The target is a small DUF3283 family protein from Vibrio, and the sequence used may be just one domain of it.

Target: MSINLSTLPANEKNKIELDKQASFLVWKLREAKAGPDEIDQQADKIRDEDERASFLESVAKYKRVMGVA

The site is largely helical and rich in charge. Asp44 leads into a loop carrying Arg47 and Asp48, followed by a helix presenting Glu49, Asp50, Arg52, Leu56 and Glu57. The binder is an antibody Fv, numbered sequentially along each chain.

Starting design: VH: EVKLEESGGGLVQAGGSMKLSCVASGFPFSKSYMNWVRQSPEKGLEWVAEIRSKIASYATHYAESVKGRFSISRDDSRSTVYLQMNNLRAEDTGIYYCTRFPNSSGDKEDYWGQGTSVTVSS VL: DIVLTQSPASLAVSPGQRATISCRPSESVSENGRNWFNWFQQKPGQPPKLLIYAASNLASGVPARFTGSGSGTDFSLNIHPMEEDDIAMYFCQQRFDKPYTFGGGTKLEIK

The two are predicted to dock like this:
Amino acid sequence: MSINLSTLPANEKNKIELDKQASFLVWKLREAKAGPDEIDQQADKIRDEDERASFLESVAKYKRVMGVA
Amino acid sequence: EVKLEESGGGLVQAGGSMKLSCVASGFPFSKSYMNWVRQSPEKGLEWVAEIRSKIASYATHYAESVKGRFSISRDDSRSTVYLQMNNLRAEDTGIYYCTRFPNSSGDKEDYWGQGTSVTVSS
Amino acid sequence: DIVLTQSPASLAVSPGQRATISCRPSESVSENGRNWFNWFQQKPGQPPKLLIYAASNLASGVPARFTGSGSGTDFSLNIHPMEEDDIAMYFCQQRFDKPYTFGGGTKLEIK
Repeated sequence: MSINLSTLPANEKNKIELDKQASFLVWKLREAKAGPDEIDQQADKIRDEDERASFLESVAKYKRVMGVA
Repeated sequence: EVKLEESGGGLVQAGGSMKLSCVASGFPFSKSYMNWVRQSPEKGLEWVAEIRSKIASYATHYAESVKGRFSISRDDSRSTVYLQMNNLRAEDTGIYYCTRFPNSSGDKEDYWGQGTSVTVSS
Repeated sequence: DIVLTQSPASLAVSPGQRATISCRPSESVSENGRNWFNWFQQKPGQPPKLLIYAASNLASGVPARFTGSGSGTDFSLNIHPMEEDDIAMYFCQQRFDKPYTFGGGTKLEIK
């Protein structure tokens, strides 16, 4: 069953998008196309503290999955 | 019961240094962003510094007026946040509050300590 | 920096009447239907106490006679009916962008 994003609360939609952004960022780190400072820079753009924490948890998850230190 | 207790204030000469401490209890300190806010009659309430949680890499941010002179730090094992203040100026005089500002839709609680007084003499 | 212009600087209100305090940020503090804007009460010798968060929501333990409203660059705090316990300084605050900033304060007194 696919999730219809239009029916989710706004913060849940944001967390789904942020998970995608975290995956892409970790891929860039693995490929040496971004430095570690970009994690903090992207996190600073997330005004909601719960959403920011979710993004950072996703970053940690994808680092483990992709073998990035 | 939430409690934030600042200490370390007092009288100091311009150009001097001072370190403030704030001991926290009653909330998940290690997951919280912590702040210092100061208050003086001349400038009112001014945000001074922020330190983020471990998952946010303990990132720090400073008001421009204190950048390069003040350093915020924390010790999660002691539930304590610190403010190292160097090269103090008369305009740094005020009451310094340790605060926890929730910037999330689900958390409604601000926590403030009683404040510690800092007086910088010329 | 986002400057918060608070008015009036001082206000005296008869018991049972309405007190209204205005705060105008120099730029919008709203995004995606959310207001990153708060009201605080401060009594002498005490730290500030949160009254209203996200422009219109009552903080824990705050009586319903306090009402926050507004968005963007125009916010107000309303107290009705005015009671003696409400004698205090009142500050607005934005948490939209760093540095987080406060209004200059409004002294509220009983007439």

Nobody has measured binding here, so every structure and outcome comes from a prediction.

## Mutant 1

With heavy-chain R52N and light-chain D97E, predicted affinity holds steady, and the starting design stays. Heavy-chain Arg52 forms a salt bridge with target Asp44 but also lies against the like-charged target Arg52. Asn gives up both the attraction and the repulsion, which may roughly cancel. Light-chain Glu97 loses the bridge Asp made to target Arg47, despite having the same charge.

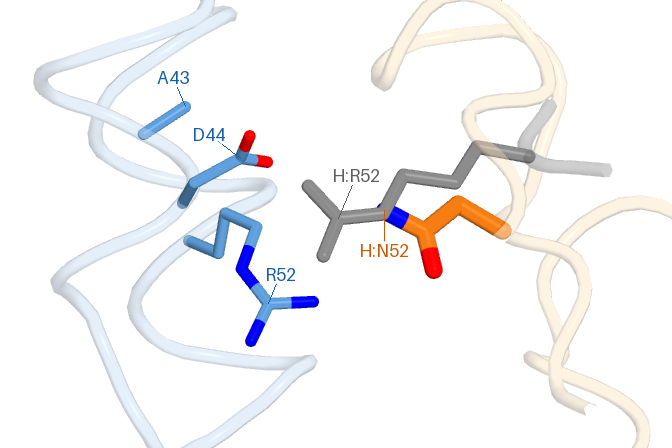
Heavy-chain R52N near target Asp44 and Arg52, with the old side chain in gray, the new one in orange and target residues in blue. Here and below, any dashes link polar atoms that lie close in one sampled model; the text follows the consensus of the predictions, so the two can differ.

## Mutant 2

Heavy-chain S104T with light-chain E31Q and F96I makes the binder a worse predicted partner. Heavy-chain Ser104 rests against target Asp50, while light-chain Glu31 and Phe96 hold target Arg47 through a salt bridge, packing and a backbone hydrogen bond. The mutant has no reliable pose, but removing both a charge and a ring from around Arg47 is a plausible cause.

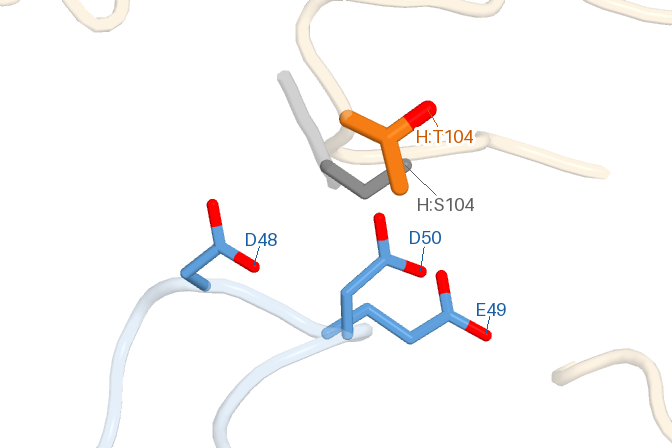
Heavy-chain S104T, overlaid on the earlier pose, near target Asp48, Glu49 and Asp50.

## Mutant 3

Heavy-chain Y33K and I55V plus light-chain D97G are expected to weaken the complex. The docking becomes uncertain, so we can only reason from the old contacts. Lys would put a positive charge where heavy-chain Tyr33 hydrogen-bonds to target Arg52, Val has less reach toward target Leu56, and Gly cannot pair with target Arg47.

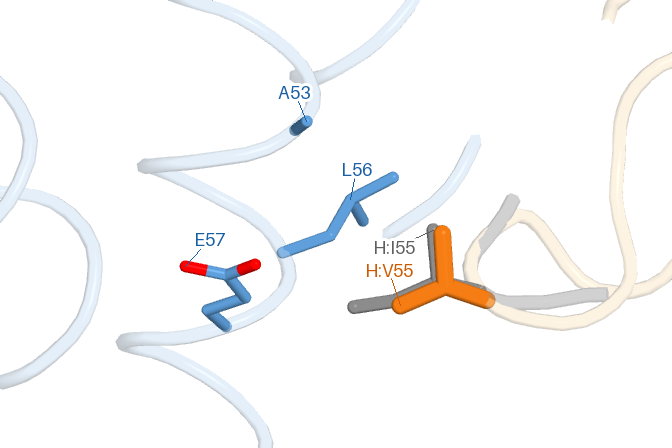
Heavy-chain I55V, overlaid on the earlier pose, near target Ala53, Leu56 and Glu57.

## Mutant 4

For heavy-chain A59E, P102E and S105W, the predicted change in binding is a decrease, with no dependable placement. Of the three original residues, only Ser105 has a steady contact, a backbone hydrogen bond to target Asp48. Two extra carboxylates may suit this acidic surface poorly, and Trp may crowd it.

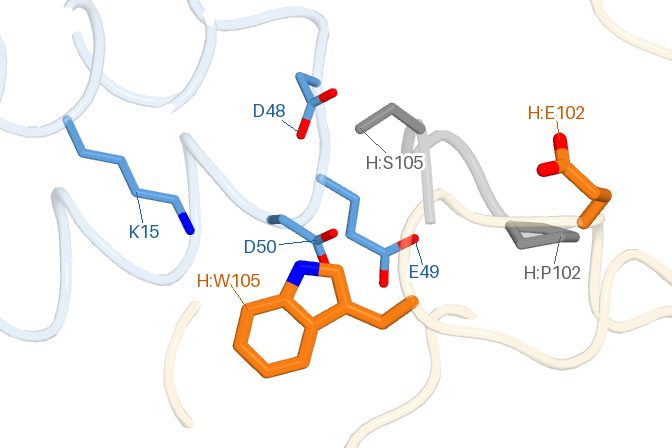
Heavy-chain S105W and P102E, overlaid on the earlier pose, near target Asp48, Glu49 and Asp50.

## Mutant 5

Carrying heavy-chain G106K and light-chain R34Y and F96E, the binder underperforms the best design so far in the prediction. Its pose is unresolved. Tyr cannot replace the salt bridge from light-chain Arg34 to target Asp48, and Glu removes the ring beside target Arg47. Heavy-chain Gly106 has no stable contact to lose, though its flexibility could matter.

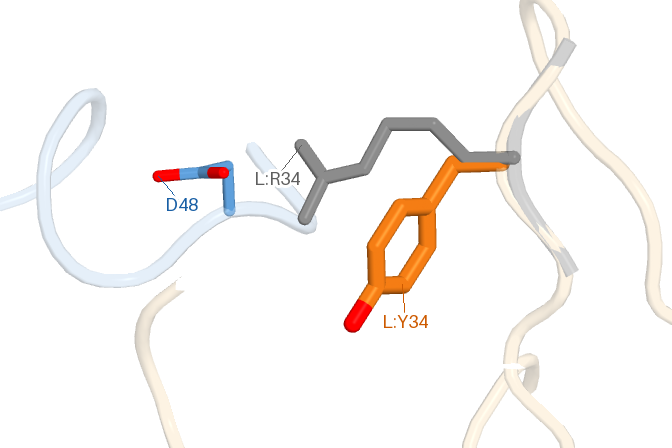
Light-chain R34Y, overlaid on the earlier pose, beside target Asp48.

## Mutant 6

Heavy-chain R52F, P102R and N103S give higher predicted affinity, and all three carry forward. Phe52 keeps the packing against target Arg52 without the charge repulsion, at the cost of the Asp44 bridge. Ser103 still touches target Glu49 but loses the backbone hydrogen bond, while heavy-chain Tyr33 gains one to that residue. Arg102 makes no steady contact, though its charge may suit the acidic neighborhood.

Elsewhere, heavy-chain Ile55 picks up target Ala53, and light-chain Arg34 loses its bridge to target Asp48. The gain belongs to the three substitutions as a set.

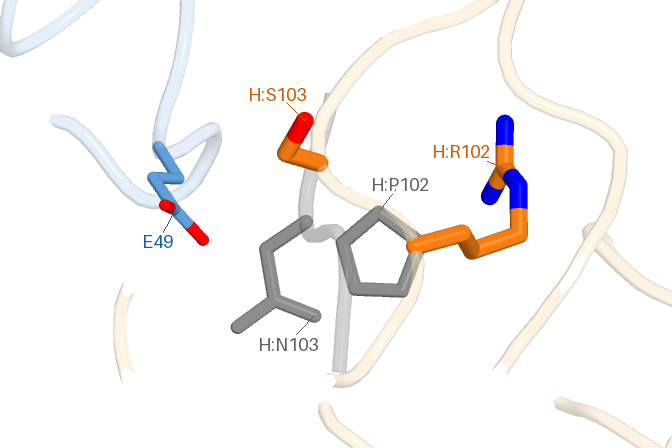
Heavy-chain N103S and P102R near target Glu49, with the old binder overlaid on the new pose.

## Mutant 7

With heavy-chain Y33F and I55V and light-chain F96Y, predicted affinity declines sharply and no convincing pose emerges. Phe lacks the hydroxyl available for hydrogen bonding to target Arg52, Val trims the side chain lying against target Ala53, Leu56 and Glu57, and Tyr adds a hydroxyl near target Arg47. I55V has now appeared in two weaker mutants, which is suggestive but doesn't isolate it.

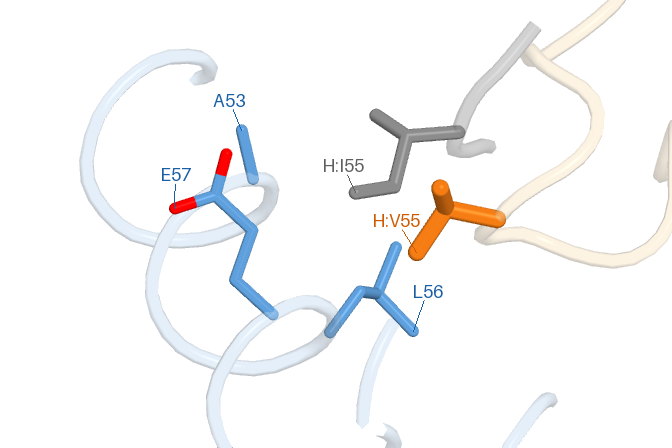
Heavy-chain I55V near target Ala53, Leu56 and Glu57.

## Mutant 8

Heavy-chain Y33F with light-chain W36F and Y100R makes the binder a far better predicted partner, and this becomes the best design so far. The pose shifts. Heavy-chain Phe33 gives up Tyr's hydrogen bonds to target Glu49 and Arg52 and lies against Arg52 and Leu56. Heavy-chain Phe52 moves over to target Asp40 and Asp44, and Ile55 now meets target Leu56, Val59, Ala60 and Lys63. Light-chain Phe36 keeps Trp's contacts with target Arg47 and Asp48.

Better nonpolar packing may be the reason. The new charge pairings don't explain it, since light-chain Arg100 sits near target Arg52 and heavy-chain Glu50 near target Asp44. Y33F was also in mutant 7, so its companions evidently matter.

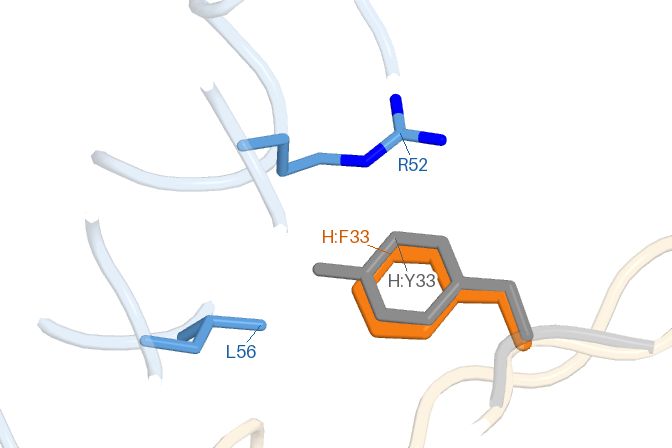
Heavy-chain Y33F near target Arg52 and Leu56, with the old binder overlaid on the new pose.

## Mutant 9

Heavy-chain S104N and S105I are expected to weaken the complex. Both serines only graze target Asp50, and their replacements do little more, with Asn104 also brushing target Ala53. Light-chain Arg34 gains a contact with target Asn11. These small differences don't account for the decline.

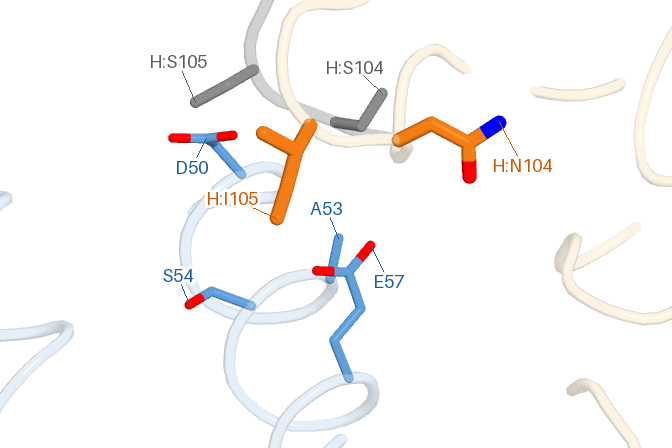
Heavy-chain S105I and S104N near target Asp50 and Ala53, with the old binder overlaid on the new pose.

## Mutant 10

For light-chain N35V and D97W, the prediction is a large decrease in binding, with no trustworthy pose. Asn35 has no regular target contact, whereas Asp97 bridges to target Arg47. Mutant 1 lost that bridge without a net penalty, so the bulk of Trp or a disturbed CDR-L1 may contribute here.

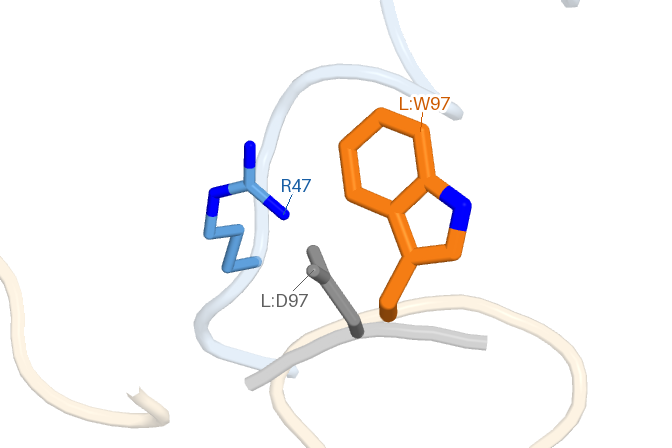
Light-chain D97W beside target Arg47.

## Mutant 11

Carrying heavy-chain S53D, S103R and S104R, the binder falls far short of the best design so far in predicted binding. The new contacts look attractive. Where the serines made only glancing contact, Arg103 forms a backbone hydrogen bond with target Asp50 and Arg104 a salt bridge with target Glu57. However, Asp53 loses Ser's faint contact with target Leu56, and heavy-chain Ile55 loses target Lys63. Perhaps exposed charge pairs repay too little for disturbed packing.

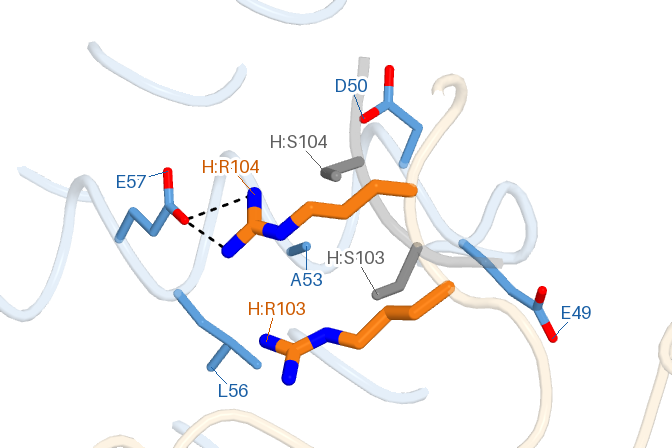
Heavy-chain S103R and S104R near target Asp50, Ala53 and Glu57.

## Mutant 12

Heavy-chain A56H and S105D with light-chain E31V give much lower predicted affinity and an uncertain placement. Each has a possible cost. His may not fit where Ala56 sits against target Asp40, Asp105 would bring a negative charge near target Asp50, and Val removes the salt bridge to target Arg47.

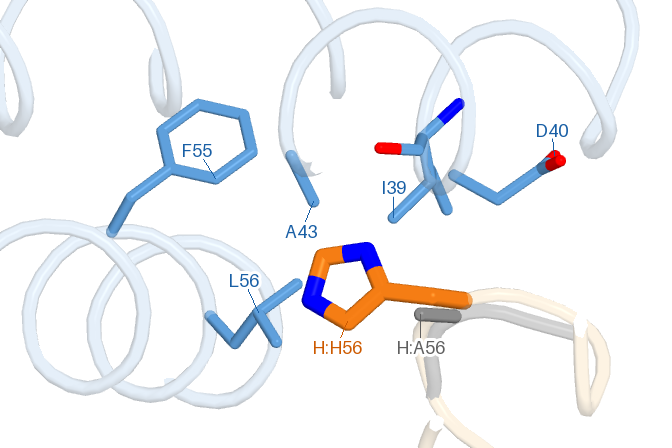
Heavy-chain A56H, overlaid on the earlier pose, near target Ile39, Asp40 and Leu56.

## Mutant 13

With heavy-chain F33W and I55L and light-chain R95F, predicted affinity drops steeply, and the complex can't be placed with confidence. The heavy-chain substitutions reshape two side chains that meet target Leu56, where shape may matter as much as hydrophobicity. R95F also removes a salt bridge to target Glu49.

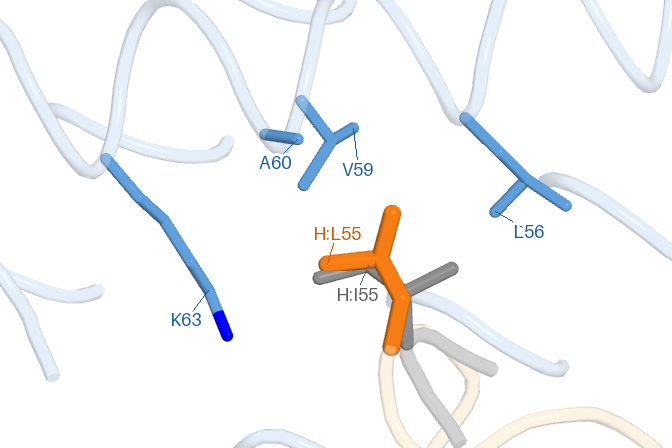
Heavy-chain I55L near target Leu56, Val59, Ala60 and Lys63.

## Mutant 14

Heavy-chain S53R and S104H plus light-chain R34D make the binder a far worse predicted partner, without a settled pose. Light-chain Arg34 bridges to target Glu51, so Asp would turn attraction into repulsion. That is the most obvious suspect, although the two serines, lightly touching target Leu56 and Asp50, also become much bulkier.

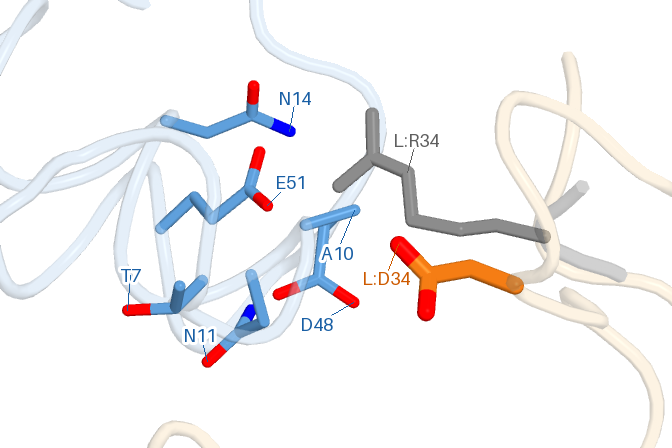
Light-chain R34D near target Asn14, Asp48 and Glu51.

## Mutant 15

Heavy-chain I55Y and S103R with light-chain F96S are expected to weaken the complex greatly. The pose shifts, and heavy-chain Tyr55 touches target Glu57 instead of the patch from Leu56 to Lys63. Heavy-chain Phe33 loses target Arg52, and Phe52 trades target Asp40 for Leu56. Light-chain Ser96 hydrogen-bonds to target Arg47 but lacks the ring's packing. Heavy-chain Arg103 gains salt bridges to target Asp50 and Glu57, which apparently cannot make up for the rest.

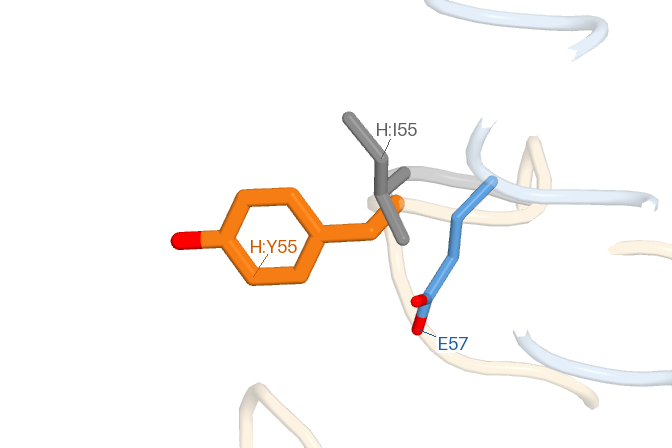
Heavy-chain I55Y beside target Glu57, with the old binder overlaid on the new pose.

## Mutant 16

For heavy-chain F33W, S103I and S104L, the predicted change is a large decrease, leaving no reliable structure to inspect. Trp may be too big for Phe33's place against target Arg52 and Leu56. Ile and Leu would also put greasy side chains where serines skirt target Glu49 and Asp50.

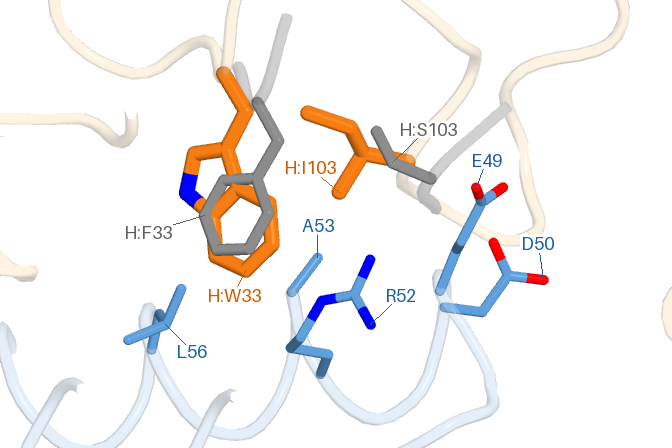
Heavy-chain F33W and S103I near target Glu49, Asp50, Arg52 and Leu56.

## Mutant 17

Carrying heavy-chain S57N and light-chain F96Y, the binder outperforms the best design so far in the prediction, and both substitutions are kept. Heavy-chain Ser57 only brushes target Pro36 and Asp40, whereas the longer Asn hydrogen-bonds to the Pro36 backbone and to Asp40. Light-chain Tyr96 preserves Phe's packing and backbone hydrogen bond with target Arg47. The Asn bonds are the likelier explanation, though neither substitution is tested alone.

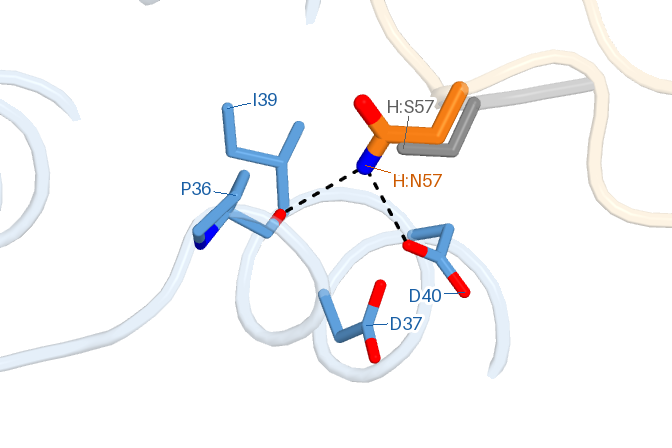
Heavy-chain S57N near target Pro36 and Asp40.

## Mutant 18

Heavy-chain F33V and A56T give far lower predicted affinity. Val33 loses the ring's contacts with target Arg52 and Leu56, presumably because it is too short. Thr56 adds target Ile39 to Ala's contacts, and heavy-chain His61 gains a hydrogen bond to target Asp40. But heavy-chain Phe52 leaves target Asp40 and Asp44 for Arg52 and Leu56, and Asn57 loses its bond to target Pro36.

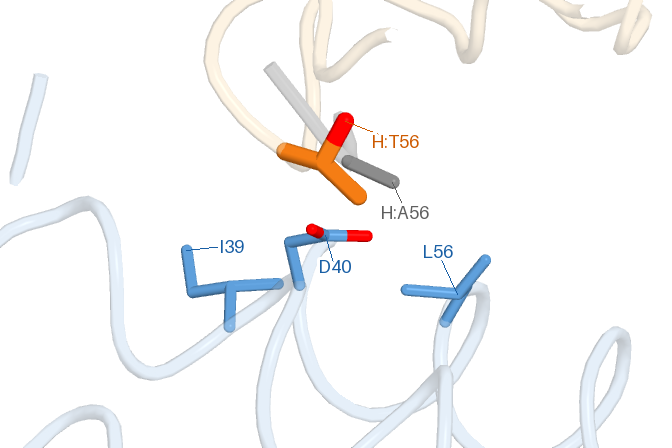
Heavy-chain A56T near target Ile39, Asp40 and Leu56.

## What this target wants

The best design overall is mutant 17, predicted to bind far better than the start and modelled with a confident interface. It carries heavy-chain Y33F, R52F, S57N, P102R and N103S, and light-chain W36F, F96Y and Y100R.

Final design: VH: EVKLEESGGGLVQAGGSMKLSCVASGFPFSKSFMNWVRQSPEKGLEWVAEIFSKIANYATHYAESVKGRFSISRDDSRSTVYLQMNNLRAEDTGIYYCTRFRSSSGDKEDYWGQGTSVTVSS VL: DIVLTQSPASLAVSPGQRATISCRPSESVSENGRNFFNWFQQKPGQPPKLLIYAASNLASGVPARFTGSGSGTDFSLNIHPMEEDDIAMYFCQQRYDKPRTFGGGTKLEIK

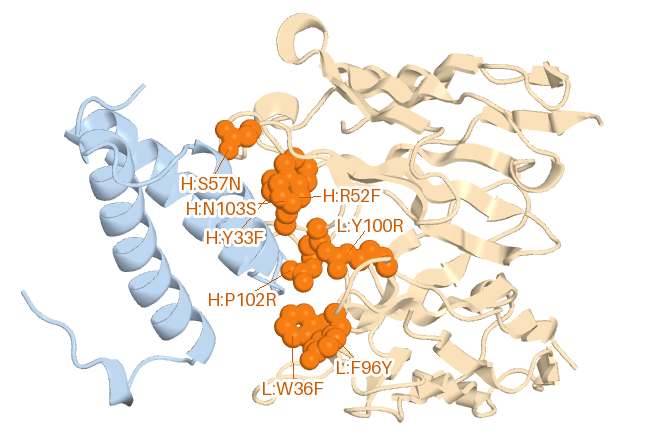
The whole final complex, with the target in pale blue, the binder in pale orange and side chains that differ from the start as orange spheres.

On the heavy chain, the predictions favor well-fitted nonpolar side chains: Phe33 against target Arg52 and Leu56, Phe52 over target Asp40 and Asp44, and Ile55 against target Leu56, Val59, Ala60 and Lys63. Next to them they favor a small Ala56 and an Asn57 that hydrogen-bonds to target Pro36 and Asp40. In CDR-H3, Arg102 ends up bridging to target Asp50, and positions 103 to 105 fare best as serines.

On the light chain, they favor surrounding target Arg47 with aromatics at 36 and 96 and acids at 31 and 97. Basic residues answer the target's acids, with Arg34 pairing with target Asp48 and Glu51, Arg95 with Glu49, and Lys98 with Asp44.

Since the substitutions always came in groups, these preferences are inferences. The predictions argue against replacing heavy-chain Ile55, making heavy-chain Phe33 larger or non-aromatic, bulking up the CDR-H3 serines, or stripping the charges and rings around the target's Arg47 loop. Above all, avoid trading established packing for extra salt bridges.